Student: The target is glycine betaine monooxygenase reductase subunit (bmoB) from Chromohalobacter israelensis.

Target sequence: MTQNFFNPVTTQTWTNGRHNVRCVKVIQETWDVRTFCFMADQPVLFFFKPGQFVTLELEIDGEAVMRSYTISSSPSVPYSFSITVKRLPDGRVSNWLHENLQVGSELVVHGPVGDFNVIDYPADKVLMLSGGVGVTPLMSMTRWFFDTNANVDLQFVHSARTPRDIIFHRELEHIFSRIPDFRLHIVCERGDESGEPWAGFRGYLAQAMLELMVPDYLEREIFCCGPTPYMKAVKQVLKSNGFDMSHYHEESFGATPADVRADVEELAEQAEAEMEAVDTADMLQVEFSNSGKSIRIMPEETVHAAAAKLGLHIPKACGMGICGTCKVKKLAGEVTMEHNGGITEEDEADGYILSCCSTPKSHVAIEF

Starting nanobody sequence: EVQLVESGGRLVRTGGSLRLSCAASGRTFDYYSMSWFRQAPGKEREVVADISFGSGYTWHADFVKGRFTISRDNAKNTVYLQMNSLKPEDTAVYYCARELSEHFQEYDHWGQGTQVTVSS

The two are predicted to dock like this:
């Protein structure tokens, strides 16, 4: 029998990066939702900000696939971390995970990352709004508040299709029954078709229902996660009632491909204005040899941003050095590259860099 | 394999109406939120409307609110965009898309688009 304990004085914490992990537990949460728990082979403390996510590096049918999932566990129990996955019909990654990921399975993850978290936006009064599997980051936050005895007034409104679709139902009821300042409200679109009764709120979350459940909702820091139509419906209610949206937070995993094009044009316009105003003594030149364009940038600016300021469209998906989409060949000069596994040692030896996370240390030339 | 096929785009006069359809060939359509996007020549693709898998949450962009209505028929695996009071600025290729449930606000399948042209 192998002893499996940590030395809390000497065990190191993980940092944002590429990690090898092993599945150590699989929990069936509902008929179509599972939680997968992971540990490293060497003792590691998995600290993160509740609400953050990891990105799985998978191979499905011979193809490399990257997919992000929120960390549903709390960092108050840092000896493992968990993700919670709903199986979707015709869903590629979710079905693969349900079919192939079992105790003993090994995989690579990247992270932890994400701006959607409760640490960066502290408040005395919090409202959590979730729809469906969007409960997962908010469950991490709730477990954290509960485990750390946080001095917070917490309202949690969860929307599900039916009672059998309520993820973490028993645990939520337990947590919210134990703390006087914690209130749980569950809305189901309809009752369970198996005949089990539902005595709670029914229908869809609307302004009148929210006012009944949480009369002071406009005074709270709000964290929201759910399907896009759900989150947009919530935002419409908040905006039409004069809510200060700087206190509203929702899950985002990054820009879509369509946003990249608008981003590039805006950056190019800004660069022209900045160059007229900035002292160039501290700037470094980035040359794009195939286009014949060059620009001087500050050392903290990325090669990808430099290209964008010149109107050059280097593909970008993740922006965090994970997916490798922004890979370009460096012909000359030195960069600092802070990648998260999106580039191999062979590529680096061949002169490739990830433009989205590479900053110049000297004048550089890029084959683009 | 999931495919999304838009139909119903054509030339209409200002003030006219048009109904777009998007048929999905996958297994269970009602597990996914669906959206309509449009893209005019030289412009960025923009979201027009969204609908949840249960149809209880709909959203329409301000520039079409009151004129366009998203709906779905889960028995037919089809999402619709009813377009009324059409204006020349509504001229675009219209796409339907399926939301990636692991990454809200991201889409894993797109149709090839259907052209809507509104003449003055």

Tutor: Every structure and outcome we discuss is a computational prediction rather than a measurement.

Student: Numbering each chain sequentially, how does the nanobody mutant p.Glu99Asn/p.Glu106Asp compare with the start?

Tutor: It is computed to be strongly unfavorable, so the start remains our reference, the best design so far. In CDR3, Glu99 originally hydrogen-bonds to the backbone and side chain of target Thr228, while Glu106 only grazes target Gly254. The mutant cannot be placed reliably, so its contacts are unknown.

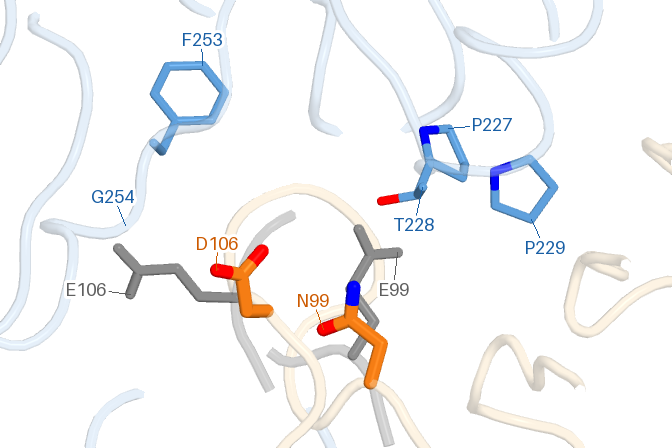
p.Glu99Asn/p.Glu106Asp near target Thr228 and Gly254, with old side chains gray, new ones orange and target residues blue. In every panel, a dashed line is a polar contact in that particular model; the text follows the consensus of the predictions, so the two can differ.

Student: What about p.Trp59Gln/p.Glu99Asn?

Tutor: This pair is also computed to be strongly unfavorable. Besides Glu99, it removes the CDR2 tryptophan that rests against target Lys232, and no trustworthy binding arrangement emerges.

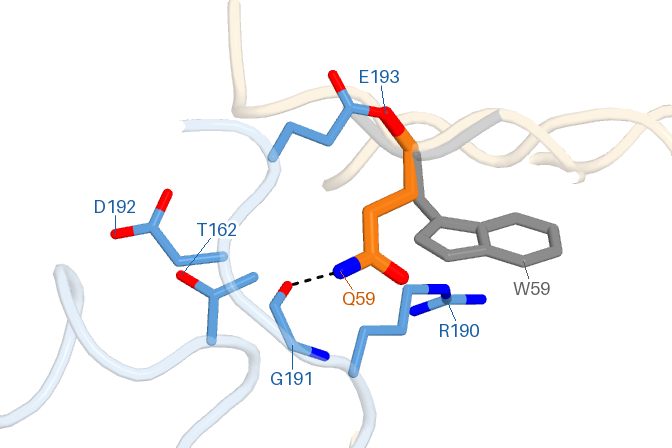
p.Trp59Gln with target Thr162 and Arg190 to Glu193, the old binder overlaid on the new pose.

Student: And p.Tyr32Thr/p.Glu99Asn?

Tutor: Again, the computed effect is very unfavorable. In the reference, CDR1's Tyr32 lies against target Leu88 and hydrogen-bonds to the target's Pro89 backbone. Threonine has less reach, but the mutant's placement is too uncertain to interpret.

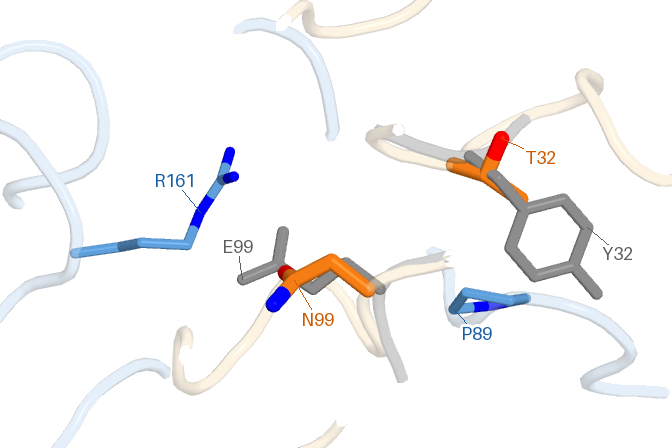
p.Tyr32Thr/p.Glu99Asn with target Pro89 and Arg161, the old binder overlaid on the new pose.

Student: How does p.Tyr32Lys/p.Glu99Asn fare?

Tutor: It is computed to be highly unfavorable, with the tyrosine ring gone and no dependable pose. All these mutants share p.Glu99Asn, suggesting that shorter, neutral asparagine cannot reproduce glutamate's bonds to target Thr228. None isolates that edit, however.

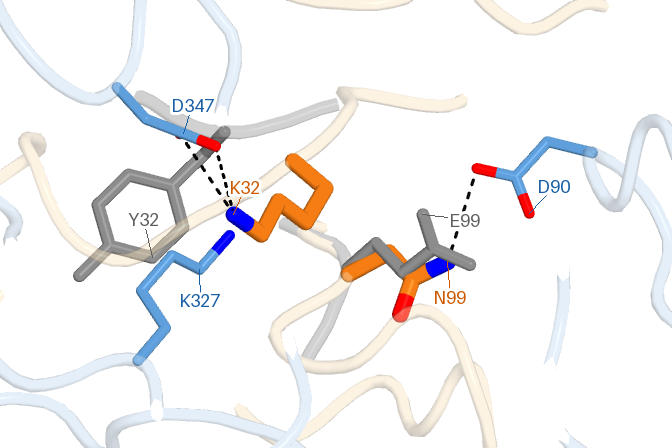
p.Tyr32Lys/p.Glu99Asn with target Asp90, Lys327 and Asp347, the old binder overlaid on the new pose.

Student: What happens with p.Leu100Asp/p.Gln105Gly?

Tutor: The pair is computed to be favorable and joins the reference. In CDR3, Leu100 hardly reaches target Arg67, whereas negatively charged Asp100 forms a salt bridge with it. Gly105 keeps the backbone hydrogen bond to target Thr228 but gives up glutamine's packing and its bond to target Glu250.

Elsewhere, binder Arg98 gains a salt bridge to target Asp90, while CDR1 loses some contacts. Better charge pairing plausibly outweighs the losses, though neither edit can take the credit alone.

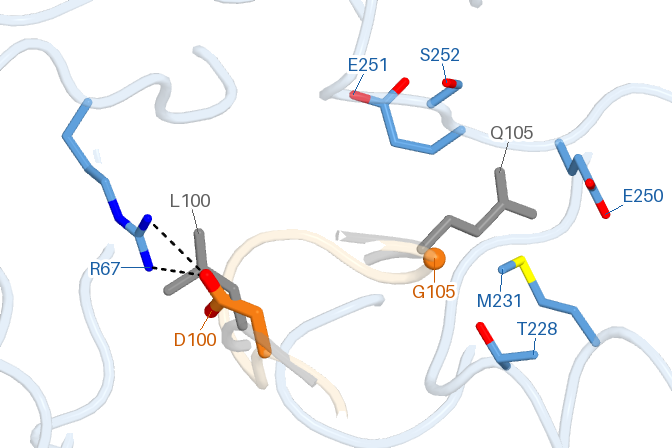
p.Leu100Asp/p.Gln105Gly among target Arg67, Thr228, Met231 and Glu250.

Student: What does p.Gly54Ala do?

Tutor: It is computed to be slightly unfavorable and is left out. This CDR2 position keeps its backbone hydrogen bond to target Tyr204 and adds packing there, while binder Phe104 gains backbone bonds. Those contacts do not explain the dip.

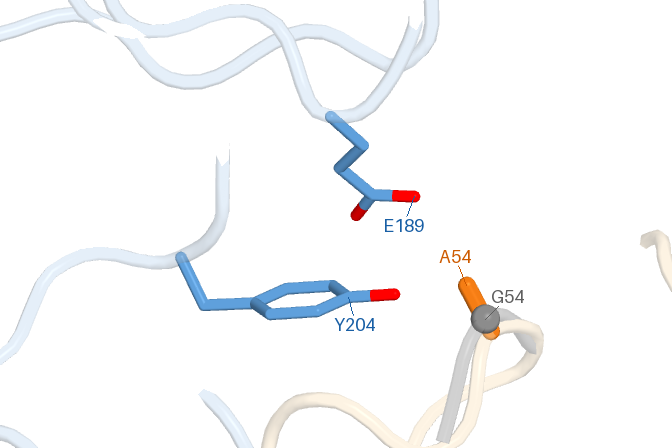
p.Gly54Ala beside target Glu189 and Tyr204.

Student: And nearby, p.Gly56Leu?

Tutor: The computed result is unfavorable, so glycine stays. Gly56 only brushes target Tyr204, while leucine presses against target Glu189, Gly203 and Tyr204. Binder Gly54 loses its backbone bond to that tyrosine, so the added bulk may displace the loop.

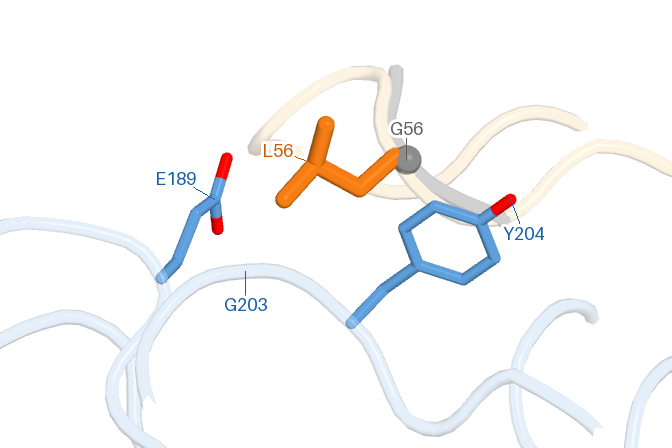
p.Gly56Leu beside target Glu189, Gly203 and Tyr204.

Student: How about p.Gly54Asp?

Tutor: This edit is computed to be favorable and enters the reference. In place of glycine's backbone bond, aspartate hydrogen-bonds to and packs against target Tyr204, and forms a salt bridge with target Arg190. Since alanine also adds packing without benefit, the polar contacts probably make the difference, despite the like charge of nearby target Glu189.

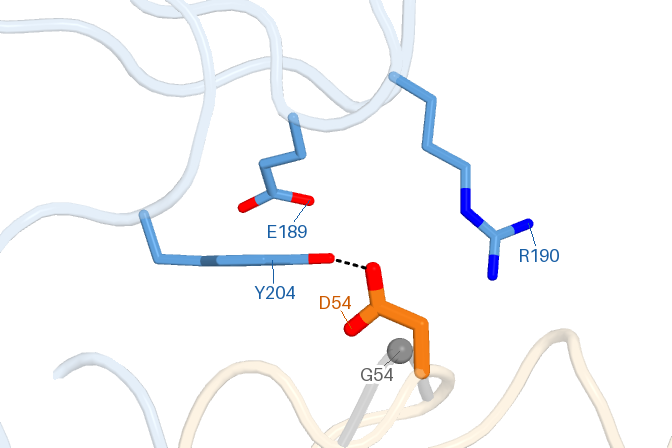
p.Gly54Asp with target Glu189, Arg190 and Tyr204, the old binder overlaid on the new pose.

Student: What comes of p.Tyr31Phe?

Tutor: It is computed to be about neutral, and the reference keeps tyrosine. Without its hydroxyl, this CDR1 ring trades contact with target Pro89 for target Trp31, Leu88 and Arg161, apparently an even exchange.

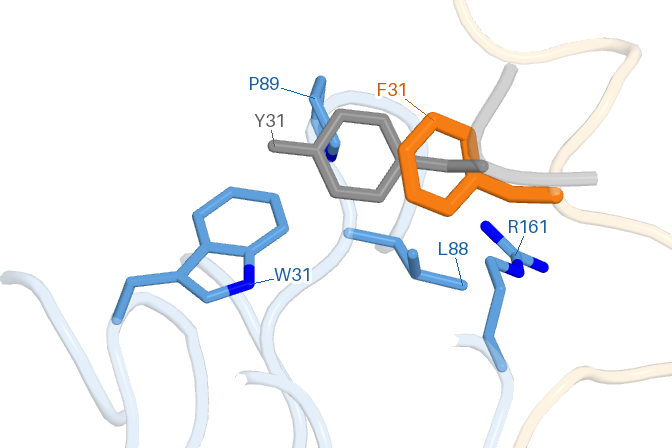
p.Tyr31Phe among target Trp31, Leu88, Pro89 and Arg161.

Student: And next door, p.Tyr32Arg?

Tutor: Computed to be mildly unfavorable, it is set aside. In the current reference, Tyr32 touches and hydrogen-bonds to target Asp90. Arginine makes a salt bridge instead, but binder Thr28 loses contacts with target Pro89 and Asp90, which may offset the gain.

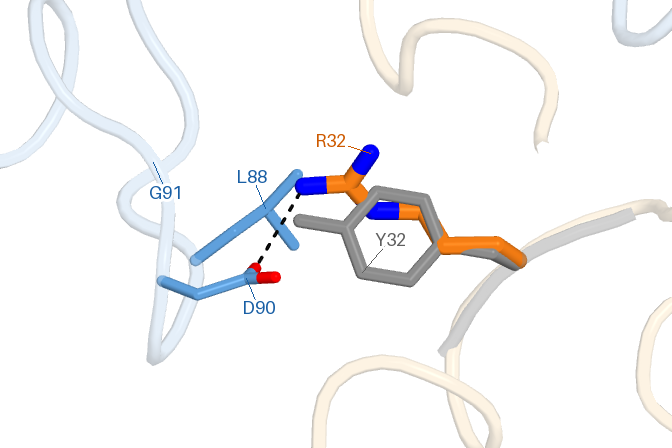
p.Tyr32Arg with target Leu88, Asp90 and Gly91, the old binder overlaid on the new pose.

Student: How does p.Phe53Tyr turn out?

Tutor: Its computed effect is favorable, making this mutant the reference. The CDR2 ring still lies against target Arg161, and now also meets target Arg190 and hydrogen-bonds to target Glu189. The added hydroxyl likely suits this charged patch. Binder Phe104 also gains a backbone bond to target Phe253.

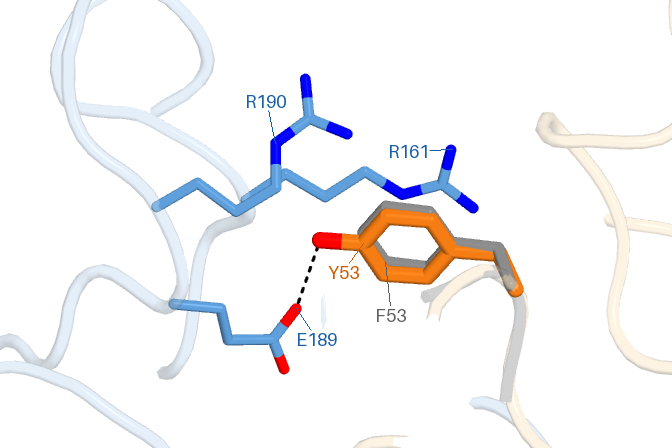
p.Phe53Tyr beside target Arg161, Glu189 and Arg190.

Student: What about p.Tyr32Phe/p.Asp50Tyr?

Tutor: Together they are computed to be strongly unfavorable, and neither is kept. Binder Tyr32 by now only skims the target, whereas Asp50 in CDR2 forms a salt bridge with target Lys232. Replacing that charge with a bulky ring is the likelier cause, but the edits are not separated and the new pose is unreliable.

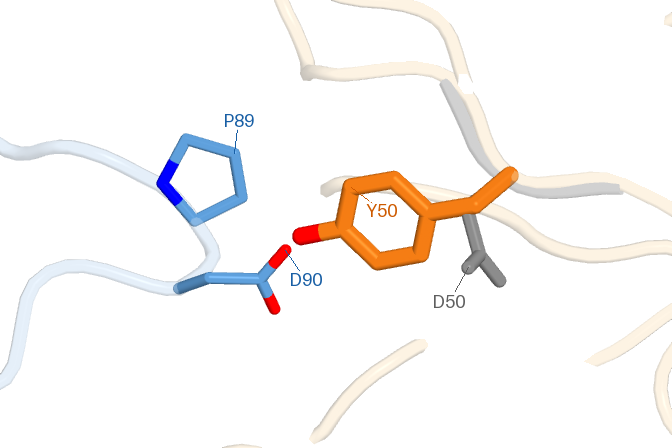
p.Asp50Tyr with target Pro89 and Asp90, the old binder overlaid on the new pose.

Student: What is the effect of p.Glu102Tyr?

Tutor: Essentially no change is computed, so the reference stands. Glu102 in CDR3 pairs with target Arg67 and hydrogen-bonds to target Tyr69 and the Lys86 backbone. Tyrosine instead packs against target Tyr69, Val133 and Phe253 and bonds to target Thr70 and Thr136. The binder also shifts, so the tie may reflect more than a local trade.

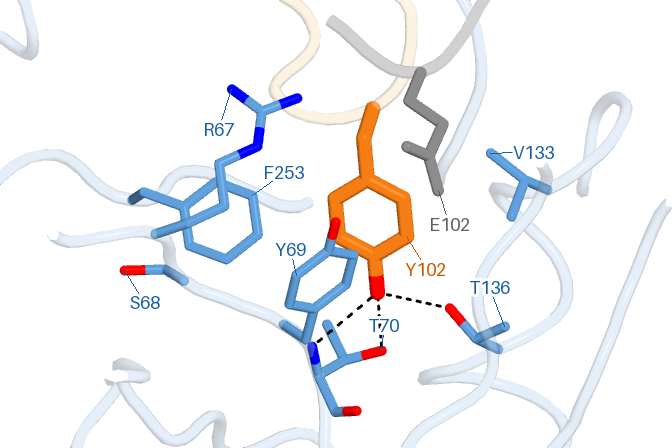
p.Glu102Tyr among target Arg67, Tyr69, Thr70, Val133, Thr136 and Phe253.

Student: And p.Arg98Tyr/p.His103Leu?

Tutor: This CDR3 pair is computed to be roughly neutral and is not carried forward. Tyr98 has no stable target contact to replace arginine's salt bridge with target Asp90, but binder Arg27 takes up that pairing, perhaps compensating. Leu103 loses histidine's hydrogen bonds yet still sits against target Arg67, Ser68 and Phe253.

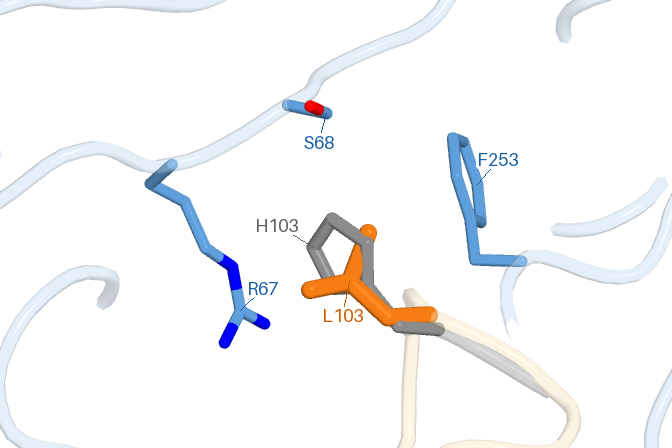
p.His103Leu beside target Arg67, Ser68 and Phe253.

Student: Which design is best overall?

Tutor: The one carrying p.Phe53Tyr/p.Gly54Asp/p.Leu100Asp/p.Gln105Gly. It is computed to be far more favorable than the start, with a confidently predicted interface.

Final sequence: EVQLVESGGRLVRTGGSLRLSCAASGRTFDYYSMSWFRQAPGKEREVVADISYDSGYTWHADFVKGRFTISRDNAKNTVYLQMNSLKPEDTAVYYCAREDSEHFGEYDHWGQGTQVTVSS

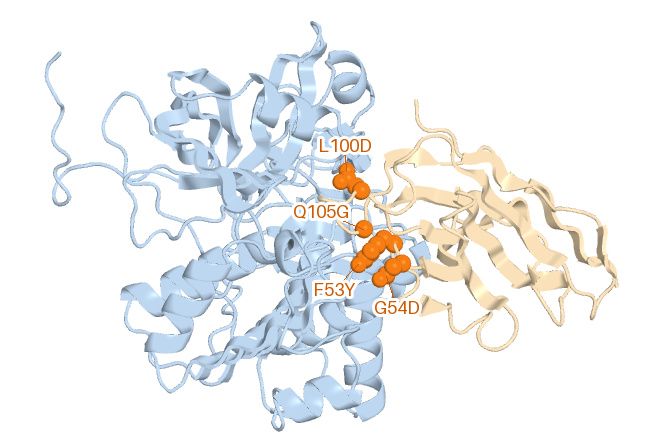
The whole final complex, with the target pale blue, the binder pale orange and side chains that differ from the start as orange spheres.

Student: What does this target want from a binder?

Tutor: The predictions favor acidic side chains facing its basic ones: binder Asp50 at target Lys232, and binder Asp100 at target Arg67. They also appear to favor keeping binder Glu99 bonded to target Thr228, while glycine suffices at binder position 105.

In CDR2, they favor side chains that both pack and hydrogen-bond: Tyr53 at target Arg161 and Glu189, and Asp54 at target Tyr204. Asp54's salt bridge is absent from the final model, so its role is less certain. The unedited binder rings Tyr57 and Phe104 cover the target around Pro229 and Pro227, respectively.

Binder positions 31, 98, 102 and 103 tolerate the substitutions tried. The predictions discourage leucine at 56, the combinations that remove Glu99 or Asp50 and, more mildly, alanine at 54 or arginine at 32.